# Substitutions in a minibinder against an alphaproteobacterial thioesterase

The target was a thioesterase from Alphaproteobacteria, or possibly one domain of it, and the binder was a 79-residue miniprotein.

Target sequence: MKGFDGPYETPLISPAKKVLKSWIDYNGHMNVAYYTMAIDKSLDFFLEEILGIGETHAKKNNQGPFVVQANFTYLNEMKYNEKFCVKCSLVDFDQKKMHLFLEMVSLRNSKIMAFSEQLLLNVNLNKRKSEKYPEWVINRLRQLKKDHSEIEFPENIASLIKIENPII

Starting binder: MTREEEEEEQAEKIESYFKSKFISFVSASSDSDSDSDSDDVELDVHVSLADDDGDDDDDGNGFPVLGTVSIRYKPPWLD

Backbone model:
Amino acid sequence: MKGFDGPYETPLISPAKKVLKSWIDYNGHMNVAYYTMAIDKSLDFFLEEILGIGETHAKKNNQGPFVVQANFTYLNEMKYNEKFCVKCSLVDFDQKKMHLFLEMVSLRNSKIMAFSEQLLLNVNLNKRKSEKYPEWVINRLRQLKKDHSEIEFPENIASLIKIENPII
Amino acid sequence: MTREEEEEEQAEKIESYFKSKFISFVSASSDSDSDSDSDDVELDVHVSLADDDGDDDDDGNGFPVLGTVSIRYKPPWLD
């Protein structure tokens, strides 16, 4: 079984990674698509290794989280070989959904290079429909929400992506 | 290349990435036949890139915004 029951870091922090040469176009600019992809790869890490609801869970239990809506905002240009990590915070959750806030942070200058809000829906792959999280997942999300309860989010959080009846 | 053409090119890269992830996600639990199941997913990717004539008085203290991406992702069997 992947992941653990907590307590969790506040916020969750990915391993450090580097901007690859292939992410930079020949004009020296980082393609914004690679910001999105890098954030998504870090989300895969959080789901698989921290919460235990990633690829291993999907293969074994025929269910997993599916990003149904996401917004990204890109703030600063990154350079080839620049180190970064991604921070992940749980904004809200309910029986089937998670609302996450992710920030890409440069380890060179500590600036926020990009951020994202994402809505994930739990899906049963065999039944091909949304499904409530198993109780062990709900227990992890309760703990994660508690550990993240004092995180300050940007003032416009949940303007477009929100969970109407979150579990407190 | 125009800004709109760049936006579409980057949207296509993001779209291709998430369609490939959907195929892998579906294959994790069920019979993965070689048919392209990417046609079964509704994926809207919208990319908006900043231009240089923008005023810096956007409500966030004028921090530069390089662009935004908005994604809506709907397998046809959801809902």

The site combined a helical surface, including target A33, T36, M37, D40 and D44, with an exposed strand running from target F66 to Y74. The binder's first helix lay across the helical surface and reached target F66, while its second strand paired with the target strand through backbone hydrogen bonds.

All structures and outcomes described here were computed, not measured. Each mutant was compared with its parent, the best design up to that point. Substitutions always refer to the binder.

## K21R, A28E and G67V

Together, K21R, A28E and G67V were predicted to impair binding severely. In the parent, binder K21 formed salt bridges with target D40 and D44, A28 touched target K59, and G67 hydrogen-bonded to the backbone of target Y74. The mutant could not be placed reliably. Valine may have crowded the strand pairing, but its effect was not isolated.

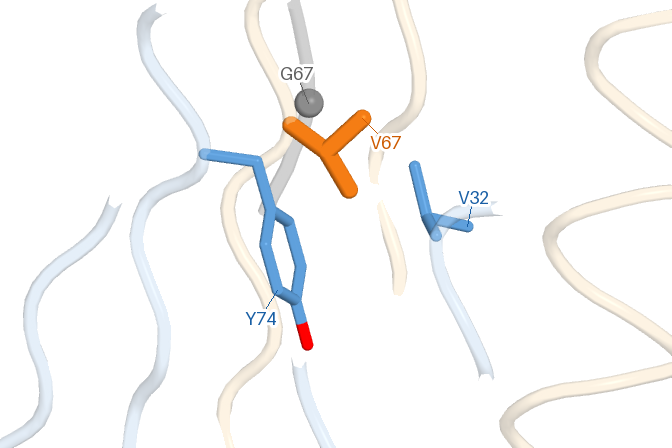
G67V is shown near target V32 and Y74, with the old side chain gray, the new one orange and target residues blue. Dashes in these pictures mark polar contacts in a single prediction; only those that persist from model to model count as bonds in the text.

## I14V, P64R and Y73T

The combination of I14V, P64R and Y73T was predicted to be neutral. Binder V14 kept target A33 but no longer reached T36, and position 64 remained peripheral. Binder T73 preserved the tyrosine's contacts with target F66 and V68, including the backbone bond to V68, suggesting that a ring was dispensable there.

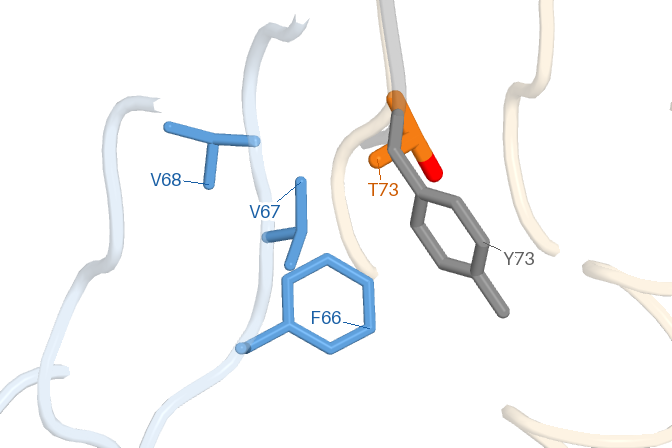
Y73T is shown with target F66, V67 and V68.

## K21F, V65M and L66I

The mutant carrying K21F, V65M and L66I ranked far lower. Binder M65 and I66 retained their predecessors' contacts along target T73 to E77, whereas F21 gave up the salt bridges to target D40 and D44. Losing the charge beside this acidic pair was the likeliest cause, although binder Q10 also lost its hydrogen bond to target A33.

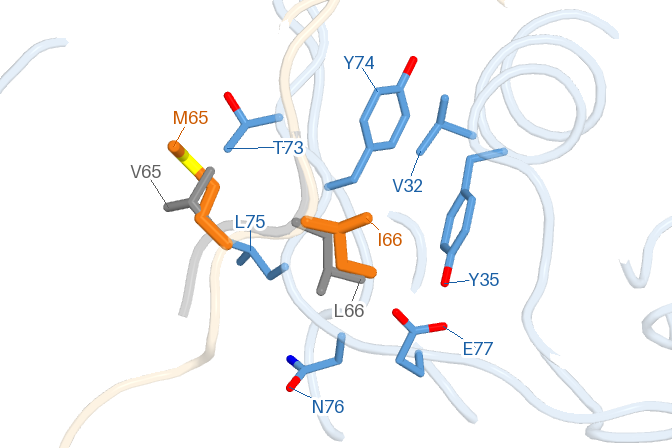
L66I and V65M are shown with target V32, Y35 and T73 to E77.

## F25V, T68Y and V69M

F25V, T68Y and V69M gave a design that was inferior by the score. Binder V25 still met target F66 and L125 but lost G64. In the binder strand, Y68 settled against target T73 and M69 extended to target T36, while S70 lost its hydrogen bond to target N71. The added bulk may have disturbed the strand as the shorter V25 left a gap.

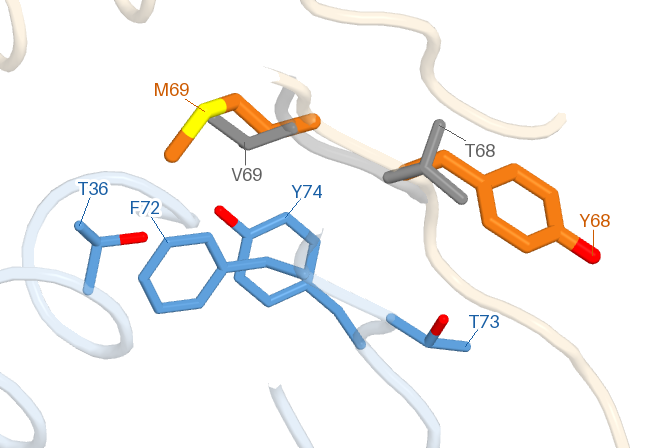
V69M and T68Y are shown with target T36, F72, T73 and Y74.

## S30E and D40E

S30E with D40E left the ranking essentially unchanged. Both positions lay in a binder loop and made no persistent contact with the target before or after, consistent with this tolerance.

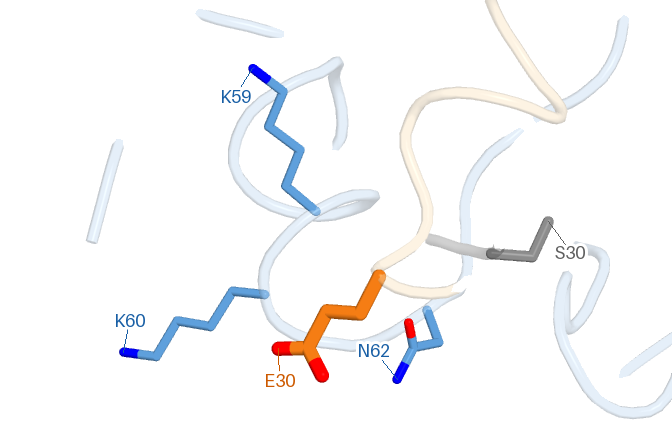
S30E is shown near target K59, K60 and N62, with the old binder laid onto the new pose.

## A28M, S29G and Y73F

A28M, S29G and Y73F were jointly predicted to improve binding, and this mutant became the parent. Where alanine had touched only target K59, binder M28 also reached E55 and A58, plausibly covering their nonpolar portions. G29 loosened the serine's contacts with target N62 and L125, but neighboring binder S30 gained hydrogen bonds to target N62 and N126, perhaps through added loop flexibility. Binder F73 kept the tyrosine's contacts. No single substitution could be credited.

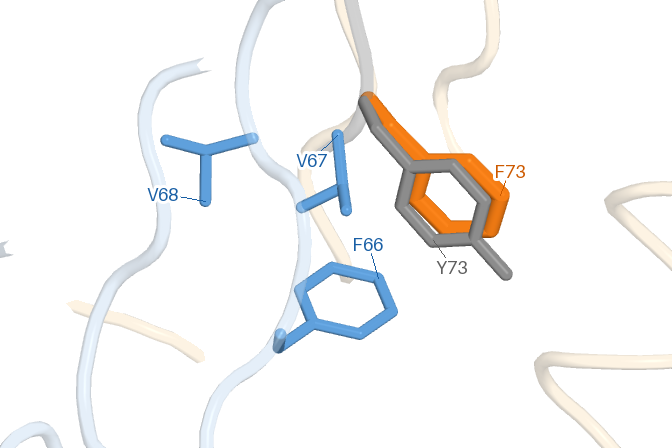
Y73F is shown with target F66, V67 and V68.

## F22L, F25L and S30Y

Introducing F22L, F25L and S30Y was predicted to be deleterious. Both binder leucines still touched target F66, but L25, like valine earlier, lost target G64. Binder Y30 rested against target N126 and forfeited the hydrogen bonds to N62. Reduced aromatic coverage of this largely nonpolar patch may have contributed to the decline.

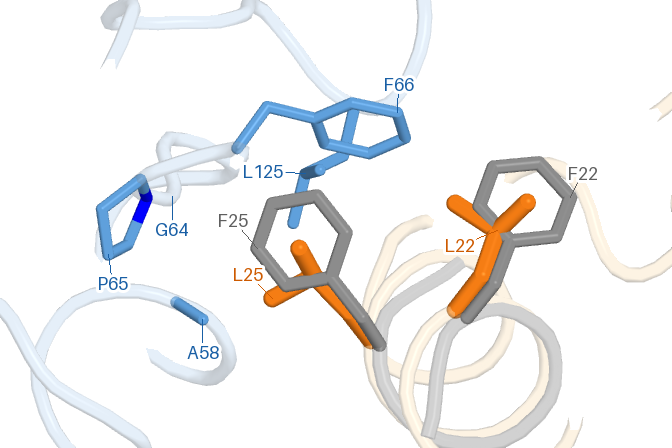
F25L and F22L are shown with target A58, G64, P65, F66 and L125.

## V69A and I71L

The pair V69A and I71L was superior by the score and was carried into the new parent. Binder A69 kept valine's contacts with target F72 and Y74, while L71 shifted from target F72 toward Q69 and A70. Both retained their backbone hydrogen bonds. Binder Q10 gained a hydrogen bond to target V32 and I14 gained contact with target T36, although P75 and L78 lost some packing. Less bulk beneath the strand may have let the binder helix sit closer.

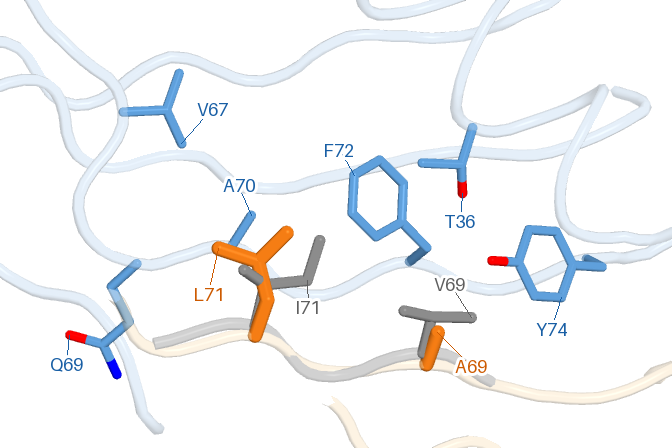
V69A and I71L are shown with target T36, V67, Q69, A70, F72 and Y74.

## K13R, A69F and R72Y

With K13R, A69F and R72Y, the design ranked much lower. Each new side chain added contact: binder R13 with target M37, F69 with target T36, and Y72 with target Q69. However, binder Q10 and I14 lost their recent gains. As with methionine, a large residue at position 69 reached target T36, and it may have displaced the binder helix.

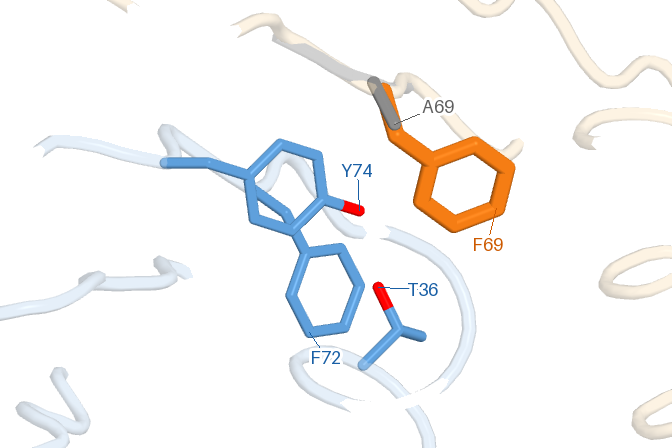
A69F is shown with target T36, F72 and Y74.

## Y17E, D53Y and G67R

A large predicted loss of binding followed Y17E, D53Y and G67R. No dependable complex emerged. Binder Y17 had lain against target M37 and hydrogen-bonded to D40, which glutamate would be expected to repel, while binder D53 had been outside the interface. Replacing G67 again coincided with an unresolved pose, suggesting limited room beside target Y74.

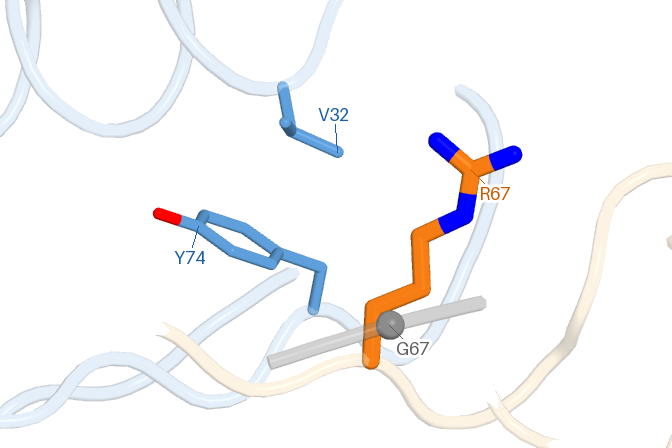
G67R is shown with target V32 and Y74.

## I14Q and P64W

I14Q and P64W were predicted to be strongly deleterious. The binder's placement became uncertain. Its I14 had covered target A33 and T36, and P64 had only grazed target L75. Because valine and arginine had been tolerated at these respective positions, either burying a polar amide or adding a bulky ring could have been responsible.

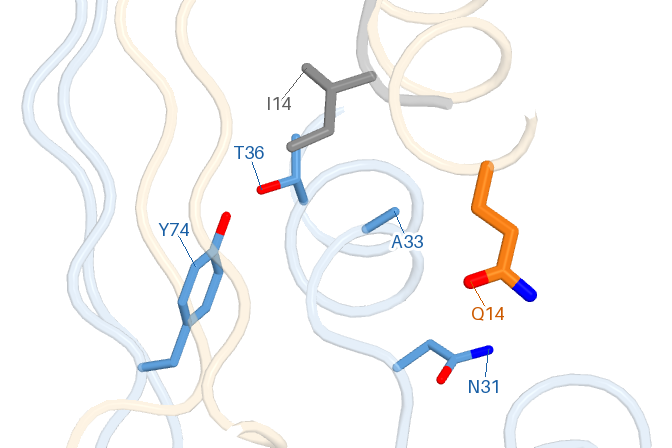
I14Q is shown near target N31, A33, T36 and Y74, with the mutant laid onto the parent's pose.

## L66F, A69Q and F73M

The L66F, A69Q and F73M mutant was markedly inferior by the score. It yielded no trustworthy binding geometry. All the substitutions lay in the pairing strand, where binder L66 had met target Y74 to E77, A69 target F72 and Y74, and F73 target F66 and V68. Glutamine fitted the pattern of unfavorable bulk at position 69, but the cause remained unresolved.

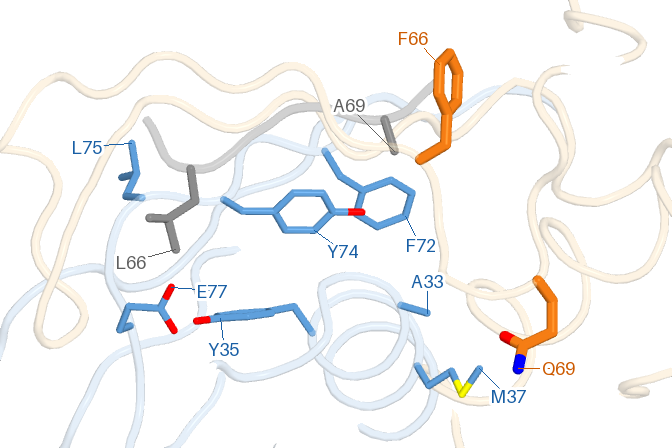
L66F and A69Q are shown near target A33, Y35, M37, F72, Y74, L75 and E77, with the mutant laid onto the parent's pose.

## Q10A and F63R

Q10A combined with F63R ranked about level with the parent. Binder A10 lost glutamine's backbone-directed hydrogen bonds to target V32 and A33. New contacts, including binder R63 with target L75 and binder K13 with target N31, might have compensated.

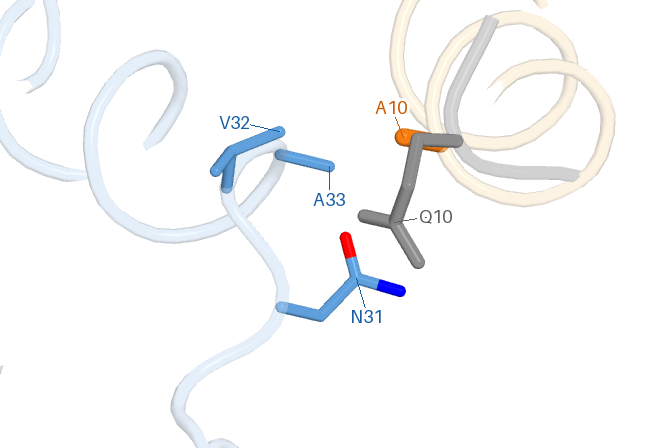
Q10A is shown with target N31, V32 and A33.

## Q10A and D79N

Pairing Q10A with D79N was also predicted to be neutral. The same hydrogen bonds disappeared, and the binder's terminal residue lost its marginal contact with target K129 and S130. This repeat without R63 suggested that binder Q10 contributed less than its contacts implied.

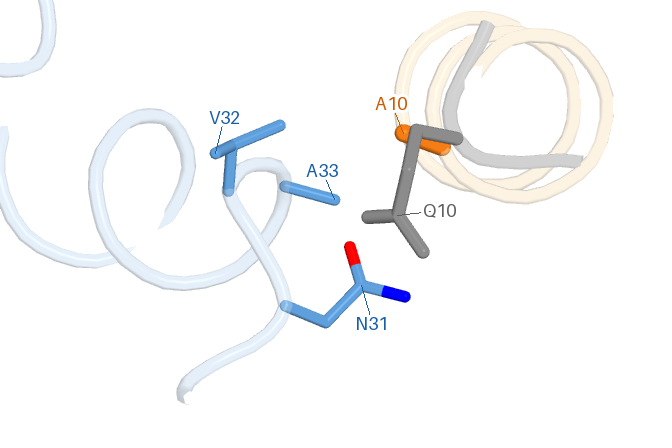
Q10A is shown beside target N31, V32 and A33.

## S30E and L66I

S30E and L66I had no appreciable effect on predicted binding. Binder E30 lost the serine's hydrogen bonds to target N62 and N126, so these appeared dispensable. Binder I66 preserved leucine's contacts with target Y74 to E77, making L66I an unlikely cause of the earlier decline alongside K21F.

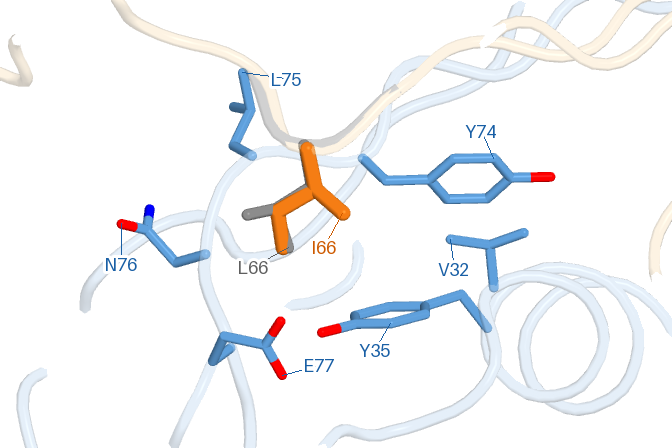
L66I is shown with target V32, Y35 and Y74 to E77.

## Final design and interface preferences

The best design carried A28M, S29G, V69A, I71L and Y73F. It ranked higher than the starting binder, and its interface was predicted with confidence.

Final binder: MTREEEEEEQAEKIESYFKSKFISFVSMGSDSDSDSDSDDVELDVHVSLADDDGDDDDDGNGFPVLGTASLRFKPPWLD

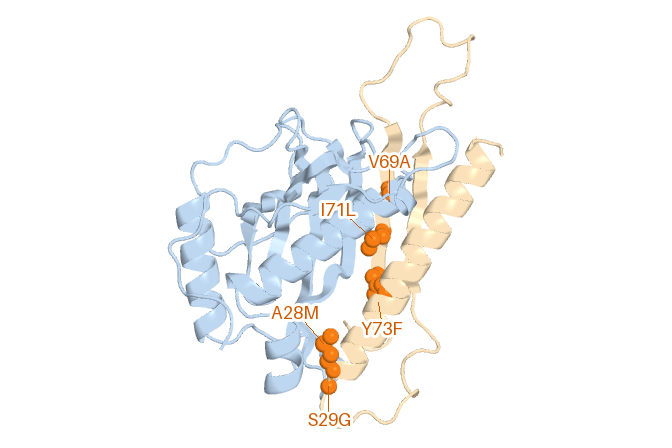
The final complex is shown with the target pale blue, the binder pale orange and side chains that differ from the start as orange spheres.

The predictions favored a binder strand paired with target V68 to Y74, with glycine at binder position 67 and a small residue, best alanine, at 69. Leucine or isoleucine suited position 66, and the best design had leucine at 71 and phenylalanine at 73.

Along the binder helix, they favored an aliphatic residue at 14 against target A33, Y17 and K21 facing target D40 and D44, phenylalanines at 22 and 25 over target F66, and methionine at 28 against target E55, A58 and K59. The hydrogen bonds of binder Q10 and S30 appeared optional.

Changes to avoid were bulk at binder positions 67 and 69, a smaller residue at 25, a polar residue at 14, and an acidic or purely nonpolar side chain facing the target's aspartates. These preferences remain inferences, since every mutant combined substitutions.